# Mutations in a minibinder against a DIP1984 family protein

The target is a DIP1984 family protein from Gammaproteobacteria.

Target sequence: MKLPEALLLRSDQQKKIISLKQRINANVLVQDGDQPSEDPNELLKQVFSLIQEFQKLSYAIHETNALTKLNDGRSLLALLTLRDEFVEQHKTLTAAISNTSRESCLLYTS

Starting binder: SSQRLSRDVAKQLTLMPVIMALKKQGKLPKYDEEELKRRIDAAFDKAFGKDKKTITVDEARAATKKFFKDNGIDLGDEDAVDDFFNFLFNP

The two are predicted to dock like this:
């Protein structure tokens, strides 16, 4: 998948997440009427799954951006000094995605 | 805020983050989903009694944090539960 396509997909996922949050507020919070129009448990499963997909895509976009900067071809020596910082940030993000002891189950691992 | 959740939804908001944390830590063989549900049921009964049908978002947040702590499940990030609840319920 190319970077422009990934950015469009992430934007689409953000719109879906916003729509799901609105549906959660309408169906998951207790209201005067009795039954919600959608099953709250299914809505929560959907939003949790979509948040995880968004995190994976956002990480992949960040990794692609780092590789793009590394391969811009203008200055290898400048990239060597920035490369160590990007490698450490990349290792931290990779560890956070695959190791919940660093970052919990949240959408964004601050 | 006094936003309220059904008791079942509040339990689900505890269960989903716990399962994900345990999966990423490679600890699911120690806990299965049905055992976690039983522990969450018991924790909610102890915290709220058996008759409370709705639980505020703030109460569910606190119960989730307490469940992680009482069961020794490492969050890594102390703010993780608050960030999850704020994401879902703040505009």
């Amino acid at each position: 998948m190319k970077l422009p396509e990934a950015l469009l997909l992430r934007s689409d996922q953000q719109k879906k997440i916003i729509s799901l949050k609105q549906r959660i507020n309408a169906n998951v919070l207790v209201q005067d009427g009795d039954q919600p129009s959608e099953d709250p448990n299914e809505l929560l499963k959907q939003v949790f799954s979509l948040i995880q997909e968004f995190q994976k895509l956002s990480y992949a976009i960040h990794e692609t951006n780092a590789l793009t900067k590394l391969n811009d071809g203008r200055s290898l020596l400048a990239l060597l000094t920035l490369r160590d910082e990007f490698v450490e940030q990349h290792k931290t993000l990779t560890a956070a995605i695959s190791n919940t002891s660093r970052e919990s189950c949240l959408l964004y691992t601050s | 805020s006094s936003q309220r959740l059904s008791r079942d939804v509040a339990k689900q908001l505890t269960l989903m983050p716990v399962i994900m944390a345990l999966k990423k830590q490679g600890k699911l063989p120690k806990y299965d989903e049905e055992e976690l549900k039983r522990r969450i049921d018991a924790a909610f009964d102890k915290a709220f009694g058996k008759d409370k049908k709705t639980i505020t978002v703030d109460e569910a947040r606190a119960a989730t944090k307490k469940f992680f702590k009482d069961n020794g499940i490492d969050l890594g990030d102390e703010d993780a539960v608050d960030d999850f609840f704020n994401f879902l319920f703040n505009p």

All structures and effects come from comparing computer predictions, and none is measured.

## The binder's first strand and loops

The predicted consequence of p.Leu5Phe with p.Asp77Phe is weakened binding, and the starting design remains the incumbent. Binder Leu5 originally rests against target Val28, while Asp77 has no consistent contact. The variant cannot be placed reliably, so crowding at position 5 is only one possible cause.

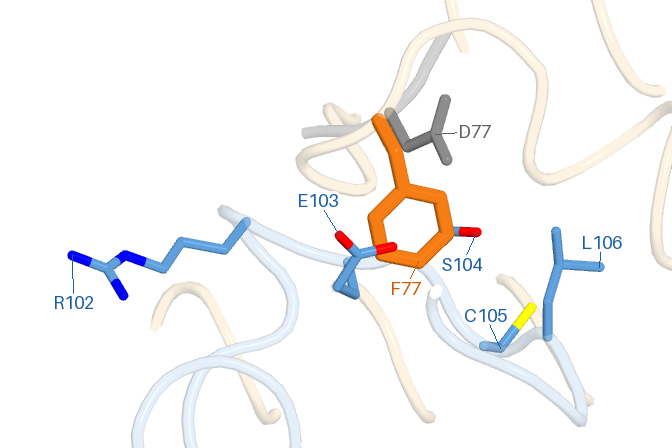
Mutation p.Asp77Phe on the earlier pose near target Arg102 to Leu106, with the old side chain gray, the new one orange and target residues blue. Only one of the repeated predictions is pictured each time, with dashes for its possible hydrogen bonds; the text goes by what most predictions agree on, which may be fewer bonds.

The modelled interface after p.Asp74His is plausibly as stable as before, and the incumbent stays. The pose shifts, but neither side chain steadily reaches the target from this loop, which may explain the tolerance.

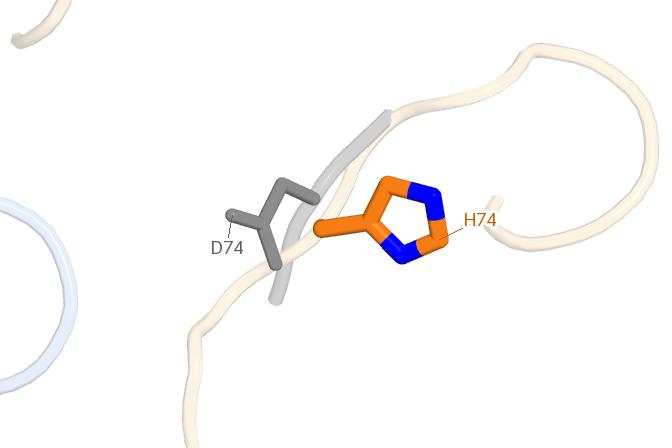
Mutation p.Asp74His, with no target residue close enough to draw.

Mutation p.Gln3Glu leaves the predicted interaction about the same and is not retained. Gln3 lies against target Leu29, whereas the charged glutamate only grazes it, and binder Val9 loses target Pro40 as the pose moves. Neither loss appears costly.

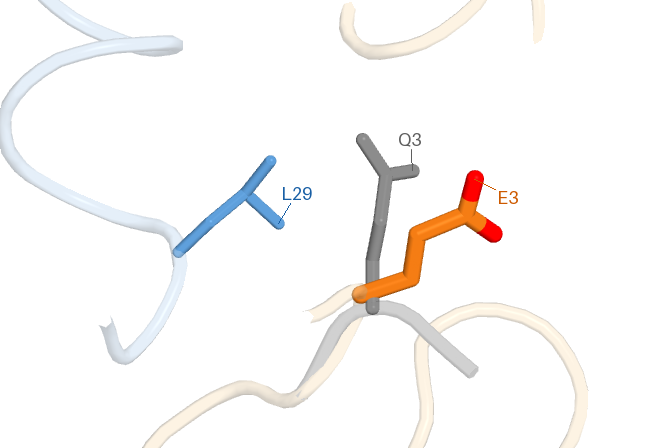
Mutation p.Gln3Glu beside target Leu29.

## Binder helices 1 and 4

The predicted consequence of p.Pro17Thr with p.Phe84Ile is strengthened binding, and this variant becomes the incumbent. Position 17 brushes target Phe48 before and after, and Ile84 keeps the hydrophobic contact that Phe84 makes with that ring. In the shifted pose, binder Leu13 also reaches Phe48, while binder Thr54 leaves target Val30. Removing a proline may relax helix 1, or the smaller isoleucine may fit better, but their contributions cannot be separated.

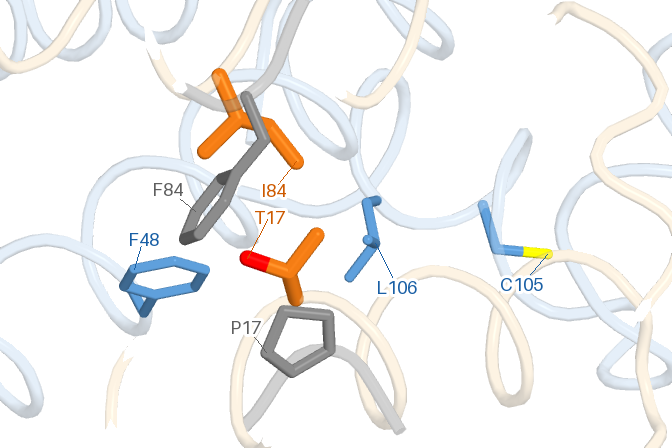
Mutations p.Phe84Ile and p.Pro17Thr with target Phe48, Cys105 and Leu106.

The modelled interface after p.Met20Phe with p.Phe89Arg is plausibly far less stable, and both are discarded. In the incumbent, Met20 meets target Phe48 and Gln52, and Phe89 covers target Val28 and Leu29. The variant has no dependable placement. A charge on that nonpolar patch could be responsible, as could a rigid ring replacing flexible methionine.

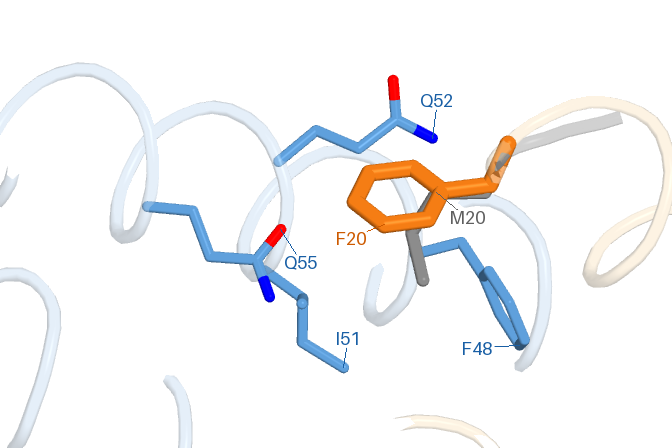
Mutation p.Met20Phe on the earlier pose, near target Phe48, Ile51, Gln52 and Gln55.

The pair p.Phe89Met and p.Pro91Ser greatly weakens the predicted interaction and is dropped. It removes the ring from target Val28 and Leu29 and replaces a terminal proline that skims target Lys21. The binding mode is again uncertain. Hydrophobic character alone may be insufficient at position 89, although the serine could contribute.

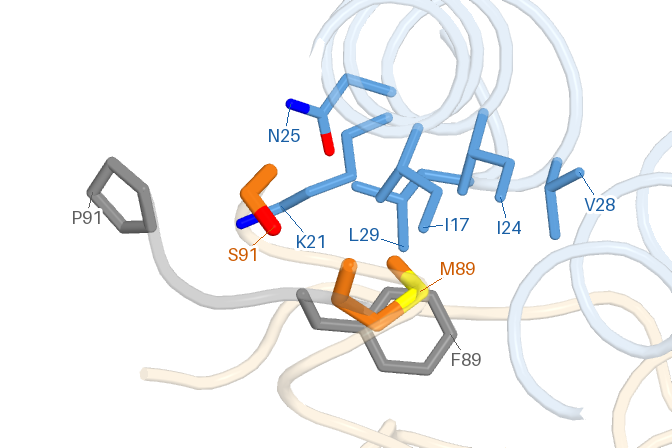
Mutations p.Phe89Met and p.Pro91Ser on the earlier pose, near target Lys21, Val28 and Leu29.

The expected consequence of p.Leu88Ile is preserved binding, so the incumbent stands. Leu88 sits loosely among target Lys21, Ile24, Asn25, Val47 and Phe48, whereas Ile88 settles against Ile24 and Val47. As the pose shifts, binder Gln12 gains target Leu44 and binder Met20 gains target Ile51. These added contacts bring no clear advantage.

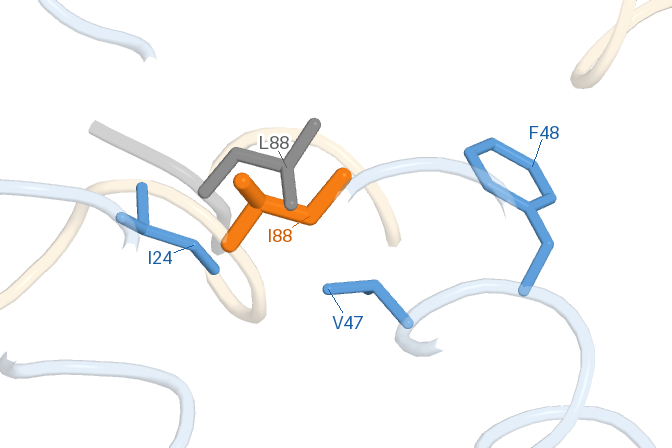
Mutation p.Leu88Ile with target Ile24, Val47 and Phe48.

After p.Lys24Arg with p.Phe89Gln, the computed interface is plausibly much less stable, and neither is kept. Arg24 lacks the lysine's glancing contact with target Gln55, and polar Gln89 fails to hold target Val28 and Leu29. The pose changes, separating binder Leu13 from target Phe48, binder Met16 from target Lys45, and binder Met20 from target Gln52. Losing the ring is the likelier cause, though it is not isolated.

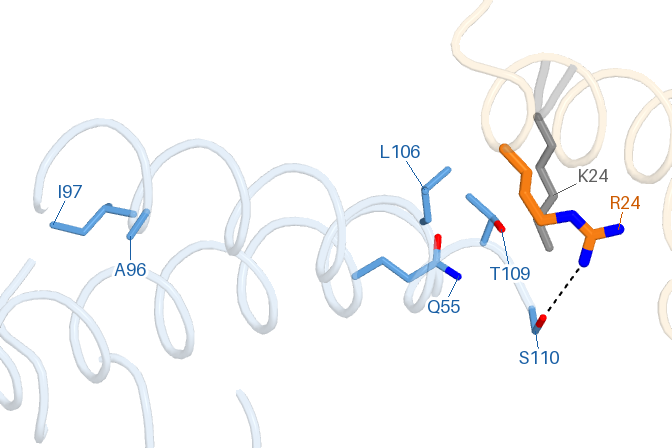
Mutation p.Lys24Arg with surrounding target residues, including Gln55, Ala96 and Ile97.

Together, p.Leu13Ala and p.Met16Pro sharply weaken the predicted interaction and are rejected. Both original side chains contact target Leu44 and Phe48, with Met16 also reaching target Lys45. No reliable complex emerges for the variant. Alanine removes nonpolar bulk and proline tends to disrupt helices, so either could undermine this face.

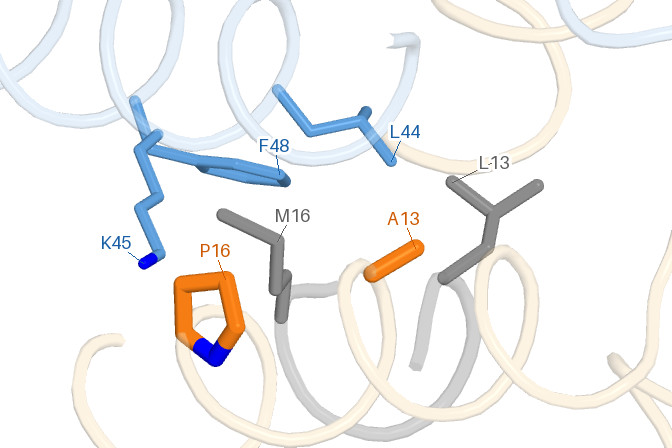
Mutations p.Met16Pro and p.Leu13Ala with target Leu44, Lys45 and Phe48.

For p.Asp8Thr with p.Gln12Tyr, the predicted consequence is preserved binding, and the incumbent is unchanged. Thr8 gives up the aspartate's hydrogen bond to target Asn41. Tyr12 lies against target Asn41 and Leu44, which Gln12 only brushes, while binder Met16 loses Leu44 in the altered pose. The gains and losses may cancel.

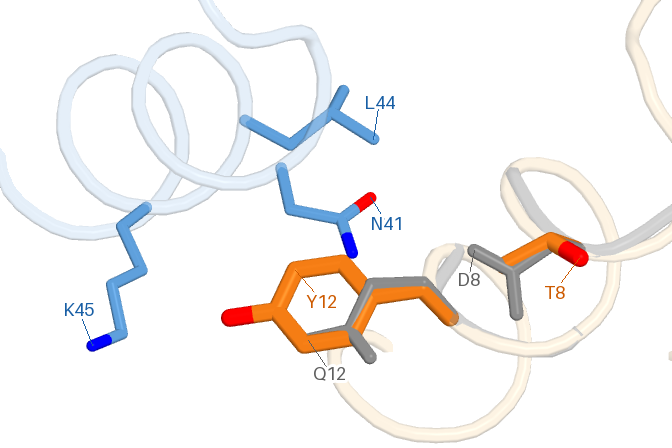
Mutations p.Gln12Tyr and p.Asp8Thr with target Asn41, Leu44 and Lys45.

The modelled interface after p.Lys23Gln with p.Phe89Leu is plausibly far less stable, and the pair is set aside. Lys23 has only marginal contact with target Gln52, and the variant's position on the target is unresolved. Like methionine, leucine may be unable to replace a broad aromatic face over target Val28 and Leu29.

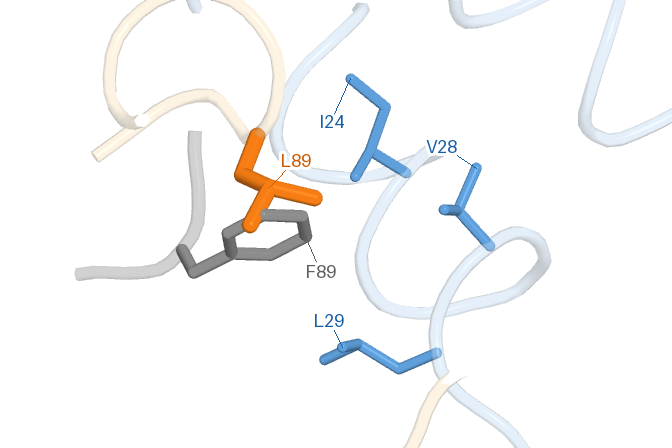
Mutation p.Phe89Leu on the earlier pose, near target Ile24, Val28 and Leu29.

## Around target Val28 and Leu29

Mutation p.Val57Tyr weakens the predicted interaction and is not carried forward. Val57, in helix 3, grazes target Leu29, but the larger tyrosine finds no steady partner. Binder Val9 and Thr54 gain target Val28 and Val30, respectively, while binder Leu13 and Met20 lose target Phe48 and Gln52. The shift appears to trade helix 1 packing for less useful contacts.

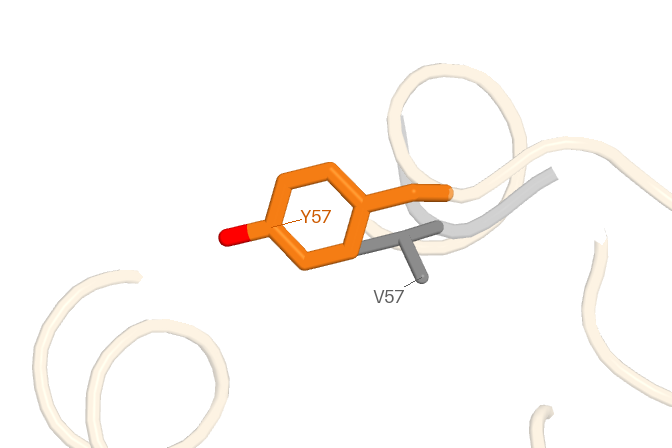
Mutation p.Val57Tyr, with no target residue near enough to show.

The computed consequence of p.Leu5Ile with p.Met20Lys is preserved binding, leaving the incumbent in place. Despite a shifted pose, Ile5 maintains the nonpolar contact with target Val28. Lys20 loses target Gln52 but keeps target Phe48, probably because its hydrocarbon stem can stand in for methionine.

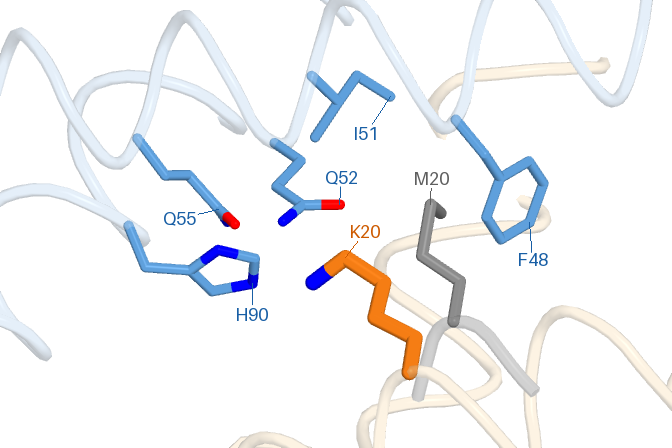
Mutation p.Met20Lys with target Phe48, Ile51, Gln52, Gln55 and His90.

With p.Gln3Met and p.Lys23Thr, the modelled interface is plausibly as stable as before, and neither is adopted. The pose moves, Met3 meets target Leu29 as glutamine does, and Thr23 lacks the lysine's faint contact with target Gln52. Both positions appear permissive.

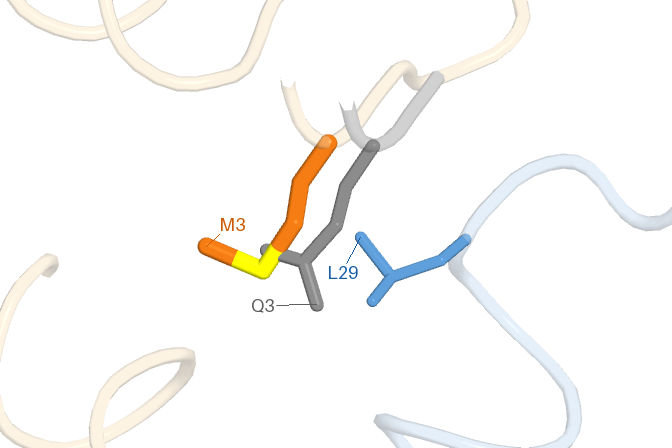
Mutation p.Gln3Met beside target Leu29.

## Helix 1 and its surroundings

Mutation p.Met16Glu strengthens the predicted interaction, giving a new incumbent. Glu16 keeps the methionine's contacts with target Lys45 and Phe48 but releases target Leu44, which binder Gln12 now engages. Binder Asp83 gains contact with target Thr92 and a hydrogen bond to the backbone of target Leu93. A negative charge beside Lys45 plausibly helps, although no salt bridge is established.

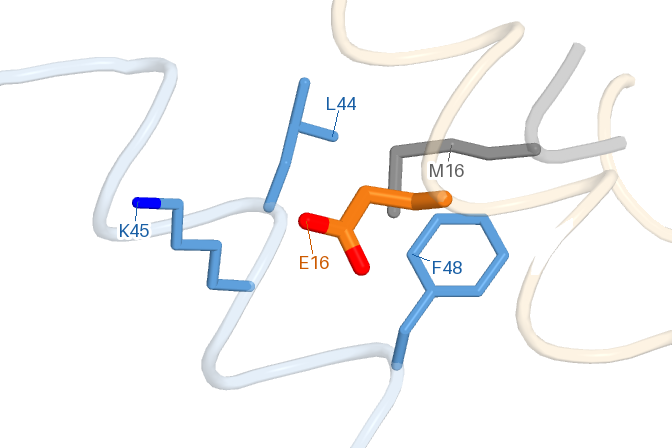
Mutation p.Met16Glu with target Leu44, Lys45 and Phe48.

The predicted consequence of p.Glu16Phe with p.Ile84Val is greatly weakened binding, so Glu16 and Ile84 stay. Phe16 adds target Leu44 to the Lys45 and Phe48 contacts, and Val84 still meets Phe48, but binder Asp83 loses target Thr92 and Leu93. The cost may come from removing the charge, shortening side chain 84, or both.

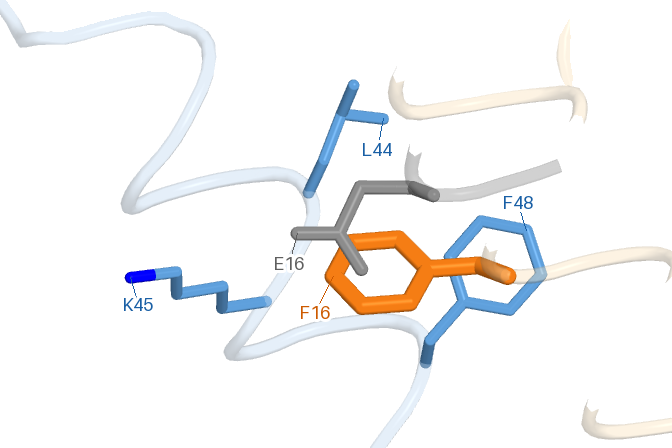
Mutation p.Glu16Phe with target Leu44, Lys45 and Phe48.

The modelled interface after p.Ser2Pro, p.Ile19Leu and p.Ala43Ser is plausibly more stable, and all three are retained. None of these positions contacts the target consistently, before or after. Binder Lys24 gains a hydrogen bond to target Gln55, while binder Asp83 loses its hydrogen bond and packing with target Leu93. The benefit is presumably indirect, and the contacts do not reveal which mutation supplies it.

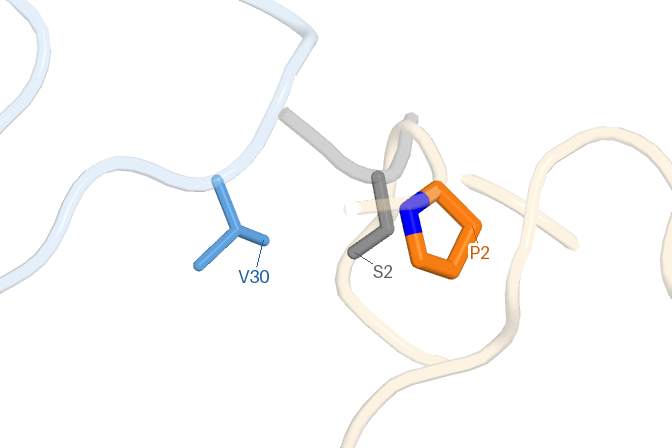
Mutation p.Ser2Pro near target Val30.

## What the predictions favor

The best design carries p.Ser2Pro, p.Met16Glu, p.Pro17Thr, p.Ile19Leu, p.Ala43Ser and p.Phe84Ile. Its interface is modelled with confidence, and its predicted binding is far better than that of the starting design.

Final binder: SPQRLSRDVAKQLTLETVLMALKKQGKLPKYDEEELKRRIDASFDKAFGKDKKTITVDEARAATKKFFKDNGIDLGDEDAVDDIFNFLFNP

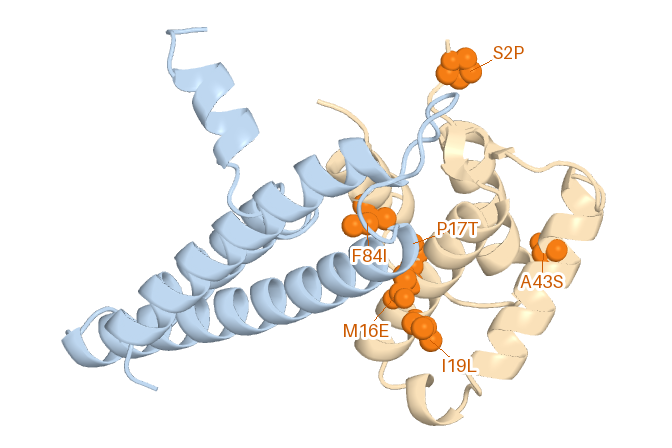
The final complex, with the target pale blue, the binder pale orange and side chains differing from the start as orange spheres.

The predictions favor nonpolar packing around target Phe48, supplied by binder Leu13, Met20, Ile84 and Leu88, with glutamate at binder position 16 beside target Lys45. Lysine is tolerated at position 20 and isoleucine at 88. Binder Phe87 lies against target Ile17, Lys21, Ile51, Leu93, Ala96 and Ile97, and binder Arg4 forms a backbone hydrogen bond with target Val30, though neither is tested by mutation.

At the target's Val28 and Leu29 patch, the models favor an aliphatic side chain at binder position 5 and phenylalanine at 89. Every variant replacing Phe89 fares much worse, although each carries a second mutation. Hydrogen bonds from binder Asp8 to target Asn41 and binder Lys24 to target Gln55 complete the edges, while positions 3, 23 and 74 accept the alternatives tried.

Besides keeping Phe89, the predictions favor avoiding tyrosine at 57, alanine at 13 combined with proline at 16, and phenylalanine at 16 combined with valine at 84. No variant that introduces an aromatic ring improves predicted binding, even where the ring adds contacts.